The target was a protein listed as a serine/threonine protein kinase from Streptomyces, possibly just one domain of it: MRKSILAAAFAVTATAALTAPAGAVAPSSPVSAHVTPSVSAAARPSGTVPLSFSFIYRLDSSEWTQNAGRTSLTLNSCTSGSGRPFVVTLWEDGWTGDTNHGARTLTCKRGSSAVWKAPNKGDYYLSFTKGDDGDKIAGTASRTTP

The starting design was a minibinder of 84 residues: MSSYETIRLRLIAKSGKVYIGKAFYNEEKKTAYLNIYYSDESIAESVKAPLKNPKKDILKEFSKLLKEMYGENVKEFDAEYYKQ

The two are predicted to dock like this:
Amino acid sequence: MRKSILAAAFAVTATAALTAPAGAVAPSSPVSAHVTPSVSAAARPSGTVPLSFSFIYRLDSSEWTQNAGRTSLTLNSCTSGSGRPFVVTLWEDGWTGDTNHGARTLTCKRGSSAVWKAPNKGDYYLSFTKGDDGDKIAGTASRTTP
Amino acid sequence: MSSYETIRLRLIAKSGKVYIGKAFYNEEKKTAYLNIYYSDESIAESVKAPLKNPKKDILKEFSKLLKEMYGENVKEFDAEYYKQ
């Protein structure tokens, strides 16, 4: 859609997810900043989305819409020069201001996870924070929503 | 007191696409950390920018970042503030 070169003859390999032509499995998009196209894991809980993060001080994710219920983040990879933990907070976007649904401390290693209970159907985002000590924390995670 | 200030911008590109920019300012270090992403896509990155005058400098830095990350030229800004 954004790049005319992607419009060239969309060949087939139809899987059920291919009706969403936003570059469905574009391993190709190093910077296209689109994270979600490959959510094909049928055995996973509903609404699991991969994401990547890289930050020195603070990073907010983009927002997503979800139902009320269990919301989790599980690290699939993580690197850090210091090995110190970082904090992830679930926020709900609101008309009069955003609501903090709790901070969770994570260790920078595969398998570390955080869980929240989102009280409302609405728009949410994650905030990743740590002390501004020059260390970069980077990794990948799975976000699961109801 | 608070070392943080969140500055939220909508960046409207000449293409018509709308991007979200957020800046988190560490007053002690006089450094802003800028996040930018497409409003209907889910990607998050943190880019450090040295800001001596946040009110003047932040729009310039977001214009540069929009061009670098998305190849877009900014048409206008629709700025918001909020605290955490």

The site lay along the target's stretch from Ser54 to Ser62, with Asp132 nearby. It offered an exposed strand edge, the nonpolar surfaces of Ile56, Tyr57 and Leu59, and negative charges at Asp60 and Asp132. All structures and binding effects here were inferred by computation, and none was observed experimentally.

The binder met this site mainly with its own strands. Its Phe24 and Tyr33 lay against the middle of the stretch, its Lys22 formed a salt bridge with the target's Asp60, and its Ser46 paired backbone to backbone with the target's Ser54. Every edit was made in the binder, and each mutant was compared with the current lead, initially the starting design.

The first mutant combined Ser3 to Leu, Lys17 to Ile and Glu45 to Asn, and computed binding went down. Ser3, in a loop, had only grazed the target's Tyr57. Of the strand residues, Glu45 had brushed the target's Ser54 and Leu59, and Lys17 had no steady partner. The mutant could not be placed reliably, and such light contacts did not explain the loss.

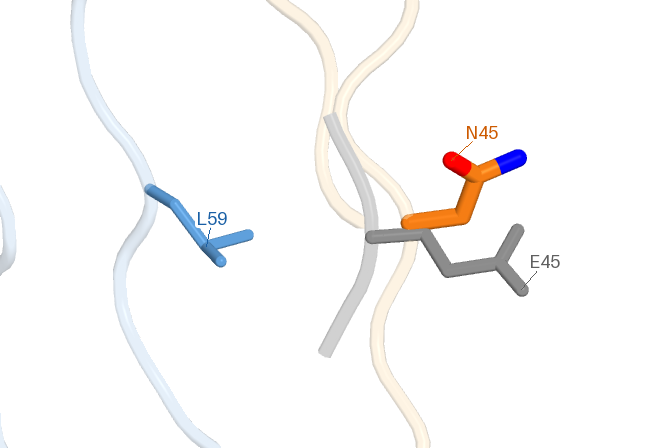
Glu45 to Asn is overlaid on the earlier pose near Leu59, with the old side chain gray, the new one orange and target residues blue. Each close-up shows one of several predicted models, with close polar atoms joined by dashes; the text follows the consensus of the predictions, so the two can differ.

Tyr37 to Phe, Tyr38 to Thr and Gln84 to Leu were together predicted to be harmful. On the third strand, Tyr37 had rested against the target's Ser61 and Ser62, whereas Phe kept only Ser62, which Thr38 also grazed. At the chain's end, Leu could not replace the hydrogen bond from Gln84 to the target's Arg58, and contact with the target's Trp91 disappeared. The binder shifted, and its Lys29 lost a hydrogen bond to the target's Asp132 backbone, so the cost may have been spread around.

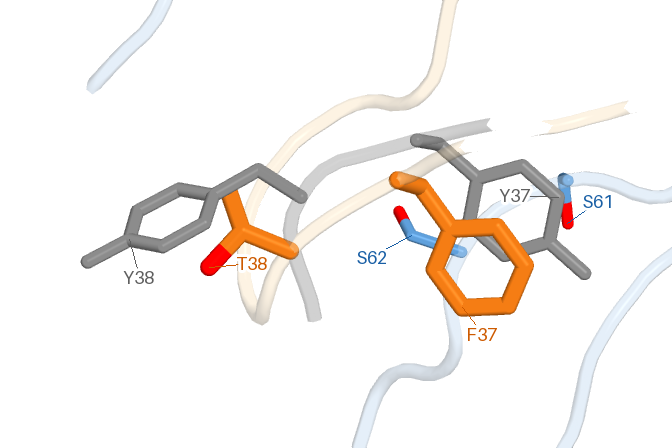
Tyr37 to Phe and Tyr38 to Thr are shown by the target's Ser61 and Ser62.

With Tyr33 to Phe, Ile43 to Glu and Ser46 to Ala, the modelled interaction got weaker, and no dependable pose emerged. Tyr33, on the third strand, had covered the target's Ile56 and Tyr57 while hydrogen bonding to Asp132. Phe retains the ring but lacks the hydroxyl, a plausible source of the loss. On the fourth strand, Ile43 had no steady contact, and Ser46 had paired with the target's Ser54 through backbone atoms that Ala also has.

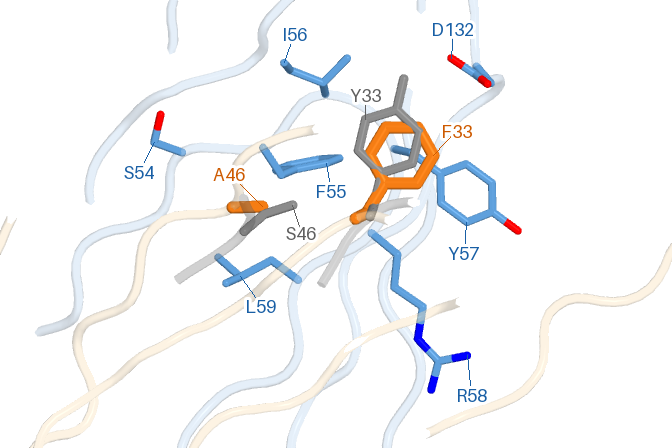
Tyr33 to Phe and Ser46 to Ala appear with the target's Ser54 through Leu59 and Asp132.

Computed binding went down sharply for Phe24 to Tyr, Tyr33 to Arg and Ser42 to Tyr. Phe24, on the second strand, had lain against the target's Arg58 and Asp60, and Ser42, in a loop, had just reached Ser62. Arg might seem a natural partner for the target's Asp132, but it gives up the flat ring that covered Ile56 and Tyr57. With the pose uncertain, no single edit could be blamed.

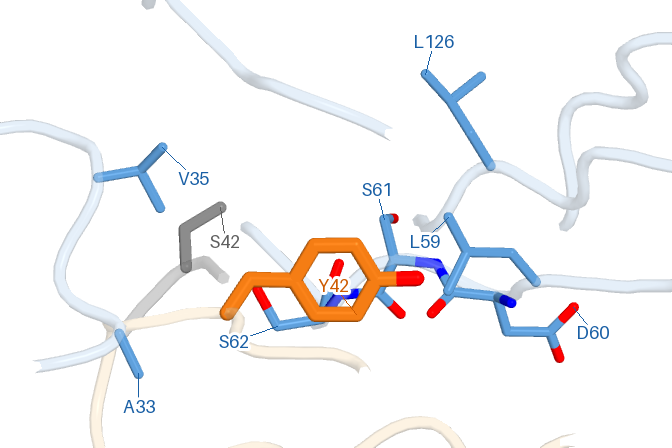
Ser42 to Tyr is overlaid on the earlier pose near the target's Leu59 through Ser62.

The mutant carrying Lys29 to Tyr, Asn35 to Arg and Ile43 to Tyr was predicted to be very harmful. Tyr removed the charge with which Lys29 had paired, from its loop, with the target's Asp132. Asn35, on the third strand, had fitted against the target's Leu59 and hydrogen bonded to the Asp60 backbone, a spot where Arg may be too long. Ile43 had no steady contact to lose. Without a trustworthy pose, these explanations remained guesses.

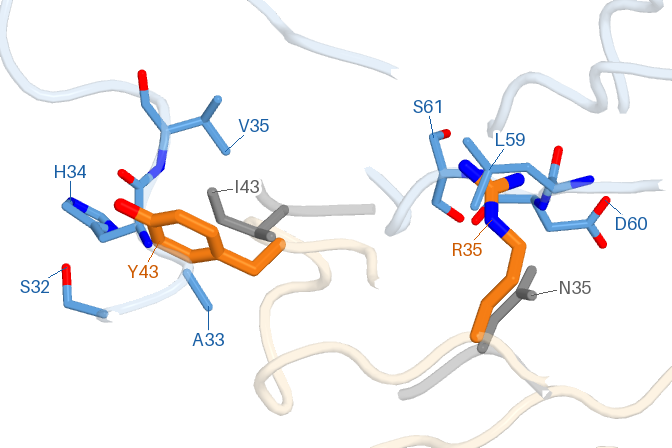
Ile43 to Tyr and Asn35 to Arg are overlaid on the earlier pose near the target's Ser32 through Val35 and Leu59 through Ser61.

Phe24 to Trp came alone, and computed binding went up. Where Phe had touched the target's Arg58 and Asp60, the larger ring also reached Tyr57 and Leu59, suggesting that this stretch had room for a broader flat surface. As the binder resettled, its Tyr4 gained a hydrogen bond to the target's Asp132 and its Asn26 lost one. This mutant became the current lead.

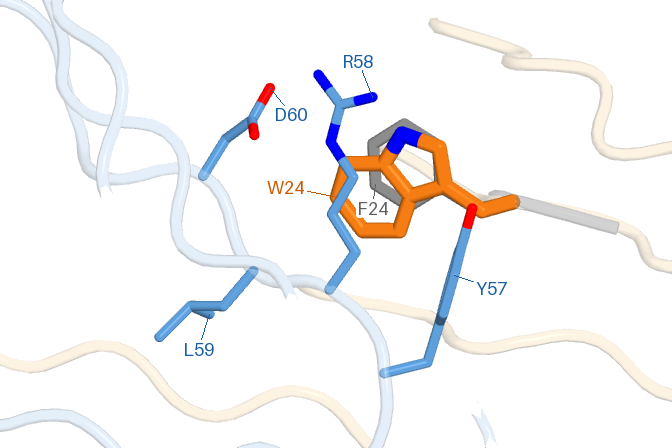
Phe24 to Trp is shown against the target's Tyr57, Arg58, Leu59 and Asp60.

Ile43 to Lys with Tyr82 to Trp made the modelled interaction stronger. Lys43 only skimmed the target's Ser52, as Ile had in the current lead, and position 82, in the binder's tail, had no steady contact either way. The pose moved, but the contacts did not account for the gain. Both edits were carried forward.

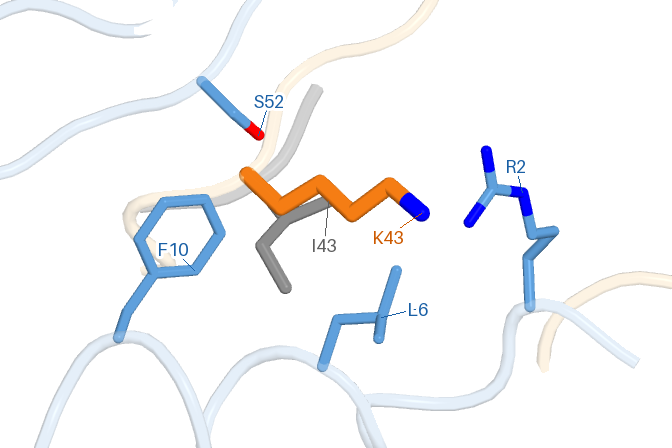
Ile43 to Lys is shown with the target's Arg2, Leu6, Phe10 and Ser52.

Lys29 to Arg, Ser42 to Thr and Ala44 to Tyr were jointly predicted to be helpful. Ser42 and Ala44 already paired with the target's strand through their backbones, and those bonds survived a shift in pose. Thr42 added contact with the target's Leu51 and a hydrogen bond to the Pro50 backbone. On the fourth strand, Ala44 had rested on the target's Leu59, while Tyr also reached Leu51 and Ser61 and hydrogen bonded to Ser62.

Arg29, meanwhile, lost the salt bridge that Lys had made with the target's Asp132. The fuller fit along the strand probably outweighed that, though no edit was tested separately. All three entered the current lead.

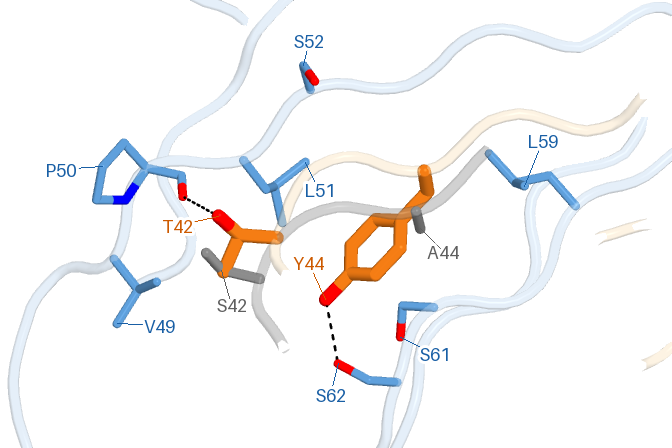
Ala44 to Tyr and Ser42 to Thr are shown with the target's Val49 through Ser52, Leu59, Ser61 and Ser62.

For Tyr33 to Leu, Glu41 to Ser and Tyr44 to Trp, computed binding went down. Ser41 preserved its loop's backbone hydrogen bond to the target's Ser62, and Trp44 extended to the target's Phe53, Trp64, Leu126 and Phe128. Leu33, however, touched Tyr57 and Arg58 on the target while letting go of Ile56 and Asp132. The pose shifted, and the binder's Tyr4, Trp24 and Ser46 also gave up contacts. Wider reach in one place apparently did not repay the losses elsewhere.

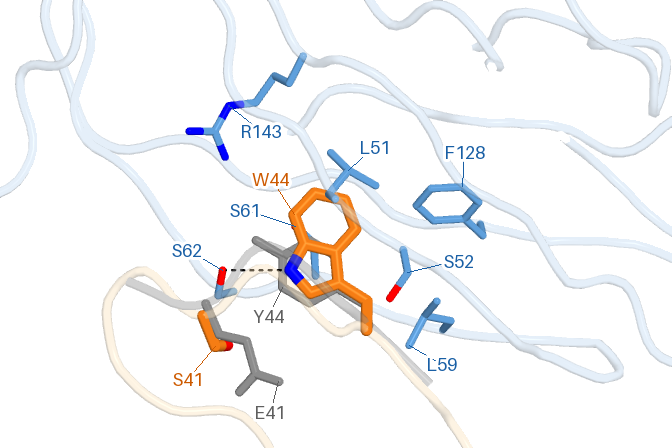
Tyr44 to Trp and Glu41 to Ser appear near the target's Leu51, Leu59, Ser61, Ser62 and Phe128.

The modelled interaction got much weaker with Arg8 to His and Lys22 to Glu. On the second strand, Lys22 had formed a salt bridge with the target's Asp60, and Glu put a negative charge beside that same acid. Repulsion was a likely cause, even though Glu22 found the target's Arg2 in the shifted pose. On the first strand, His8 traded faint contacts with the target's Ser4, Glu63 and Asp93 for packing against Arg2 and Ile5.

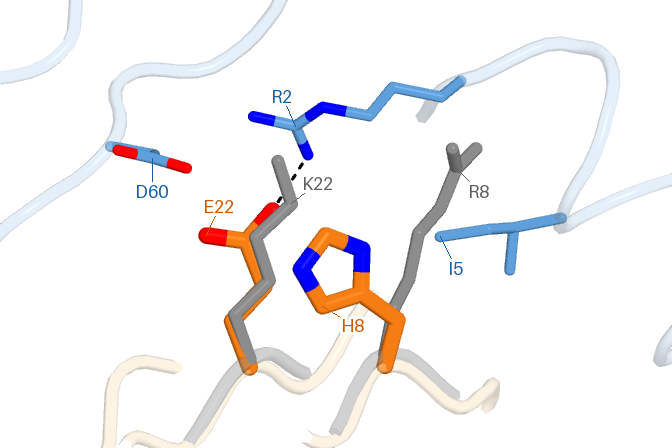
Arg8 to His and Lys22 to Glu are shown with the target's Arg2, Ile5 and Asp60.

Ser3 to Leu, this time by itself, was predicted to be harmful. Neither side chain held a steady contact with the target. The binder moved and its Lys48 came away from the target's Ile56, so any effect was presumably indirect.

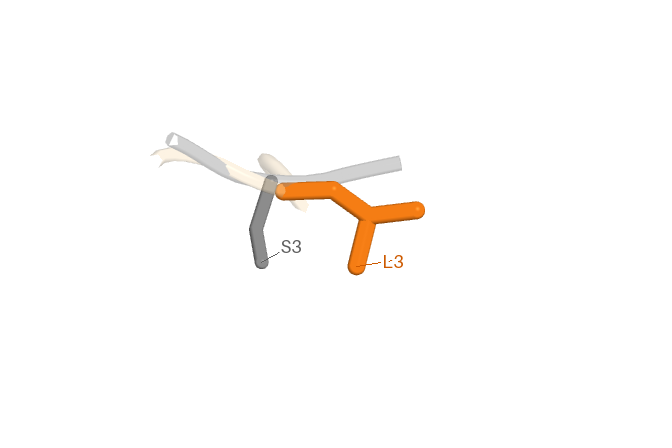
Ser3 to Leu is shown, with no target residue close enough to draw.

Tyr33 to Arg paired with Tyr37 to Glu sent computed binding steeply down, and the complex had no reliable pose. The third strand lost both the ring covering the target's Ile56 and Tyr57 and the ring against Ser61 and Ser62. Flexible, charged side chains were probably poor substitutes for those surfaces.

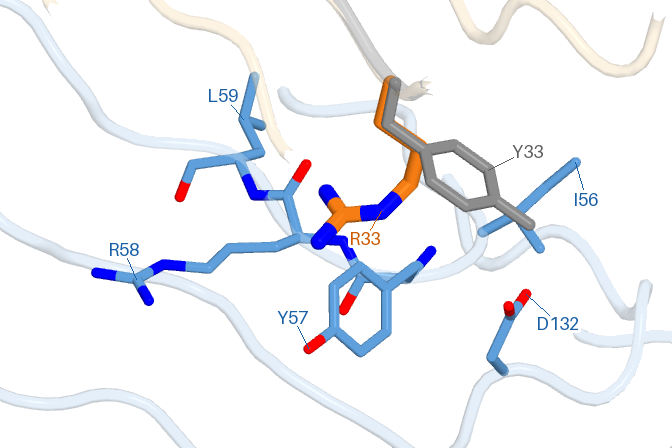
Tyr33 to Arg is overlaid on the earlier pose by the target's Ile56 through Leu59 and Asp132.

At the same positions, Tyr33 to Gln and Tyr37 to His made the modelled interaction far weaker. Gln33 hydrogen bonded to the target's backbone from Ile56 to Arg58 but lost Asp132. His37 stayed against the target's Ser61 and Ser62 and bonded to the Asp60 backbone. In the shifted pose, the binder's Lys48 gained a salt bridge to Asp132, while Tyr4 stopped packing on that residue and Trp24 on the target's Tyr57. New polar bonds must compete with water, which may be why they did not make up for the lost packing.

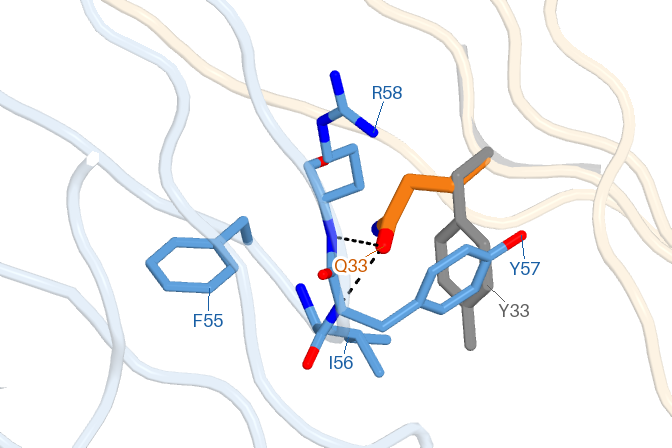
Tyr33 to Gln is shown with the target's Phe55, Ile56, Tyr57 and Arg58.

Tyr33 to Val, Tyr44 to Leu and Glu45 to Ile were predicted to be strongly harmful as a set. Short Val33 reached only the target's Tyr57. Leu44 kept the backbone pairing and touched the target's Phe53, but lost Leu51 and Ser62, and Ile45 merely brushed Ser54 and Leu59. The binder's Ser46 also left the target's Phe55, while its Lys48 gained a salt bridge to Asp132. Nonpolar character alone seemed no replacement for the reach and hydroxyls of the tyrosines.

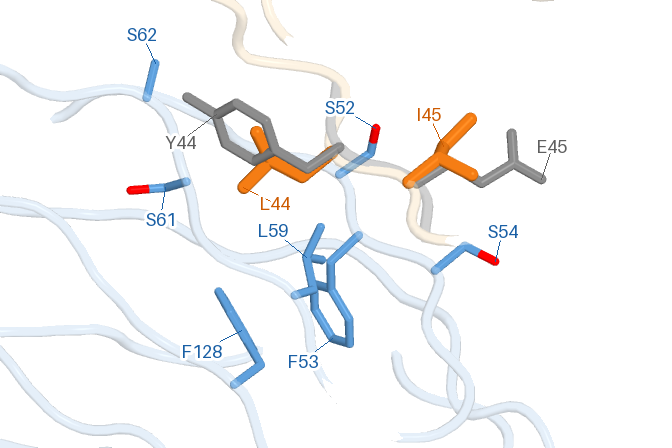
Tyr44 to Leu and Glu45 to Ile appear by the target's Ser52 through Ser54, Leu59, Ser61 and Ser62.

With the single edit Glu28 to Lys, computed binding went down. This loop position had no steady target contact with either charge. The pose shifted, and the binder's Arg29 even gained a hydrogen bond to the target's Asp132 backbone, so the contacts left the result unexplained.

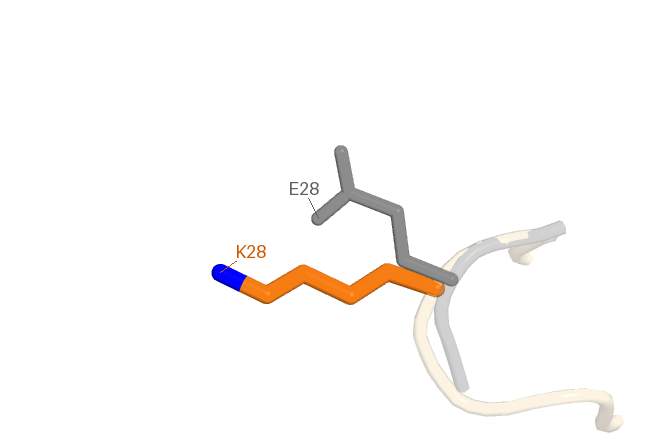
Glu28 to Lys is shown, with no target residue near enough to include.

Glu41 to Asp was predicted to be harmless, with no clear gain, and the current lead stayed. The pose moved, yet the hydrogen bond to the target's Ser62 remained. It came from the binder's backbone, which probably explained why a shorter side chain mattered little.

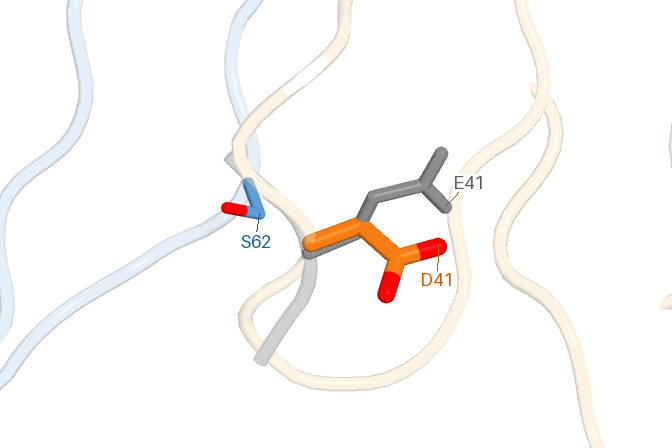
Glu41 to Asp is shown beside the target's Ser62.

Glu45 to Met left the modelled interaction about the same and was not kept. Glu had rested on the target's Ser54, while Met only grazed Ser54 and Leu59 in a shifted pose. Neighboring side chains on a strand point opposite ways, so position 45 probably faced away from the surface that Tyr44 covered.

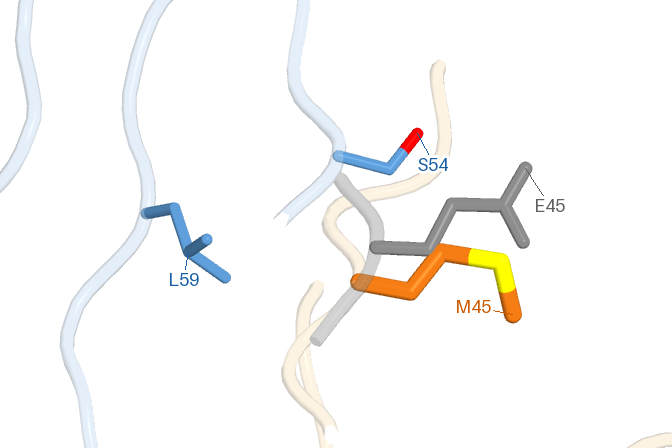
Glu45 to Met is shown near the target's Ser54 and Leu59.

After Glu45 to Lys, computed binding was essentially unchanged, and the current lead remained. Lys too just brushed the target's Ser54 and Leu59, as the binder shifted and its Lys48 left the target's Ile56. Tolerance of a reversed charge suggested that this side chain contributed little.

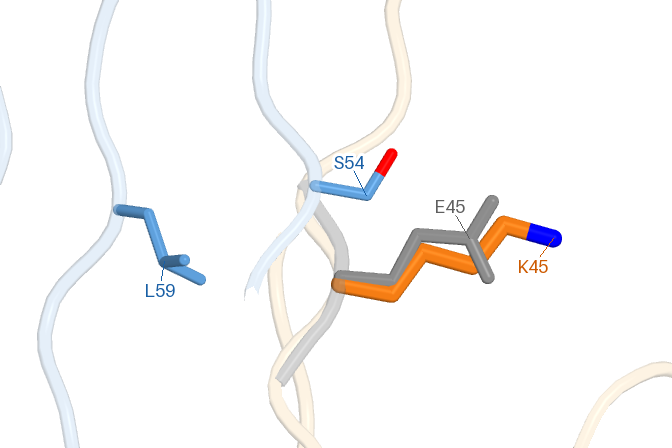
Glu45 to Lys is shown near the target's Ser54 and Leu59.

The best design overall carried Phe24 to Trp, Lys29 to Arg, Ser42 to Thr, Ile43 to Lys, Ala44 to Tyr and Tyr82 to Trp. Its predicted binding was far stronger than at the start, and its interface was modelled with confidence: MSSYETIRLRLIAKSGKVYIGKAWYNEERKTAYLNIYYSDETKYESVKAPLKNPKKDILKEFSKLLKEMYGENVKEFDAEYWKQ

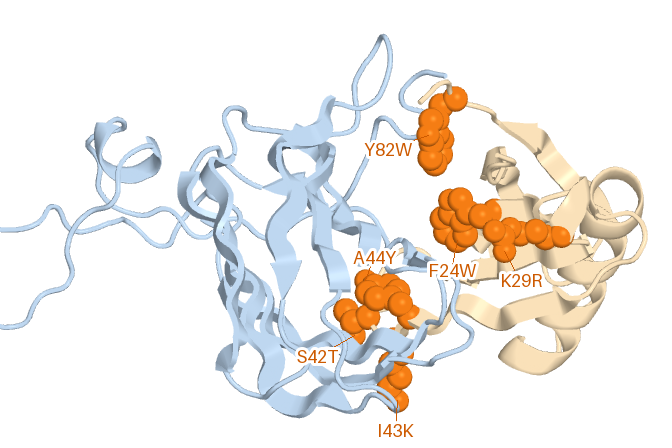
The final complex shows the target in pale blue and the binder in pale orange, with side chains that differ from the start as orange spheres.

The predictions favored a binder that paired its backbone with the target's Ser52 and Ser54, through positions 42, 44 and 46, and laid aromatic rings over the adjoining surface. Trp24, spanning the target's Tyr57 to Asp60, was the one gain traced to a single edit. Tyr44 and Thr42, which arrived together, covered the target's Leu51, with the tyrosine reaching on to Ser62. Tyr33 offered a ring to the target's Ile56 and Tyr57 and a hydroxyl to Asp132. Every mutant replacing it fared worse, although each carried other edits too.

Around these, the favored design kept a positive Lys22 facing the target's Asp60, a compact polar Asn35 by its backbone, Tyr37 against Ser61 and Ser62, and Tyr4 bonded to Asp132. Binder positions 41 and 45 tolerated the single edits tried. The predictions argued against placing an acid opposite the target's Asp60, exchanging the interface tyrosines for aliphatic or flexible polar side chains, and assuming that residues without steady contacts, such as the binder's Ser3 and Glu28, were free to change.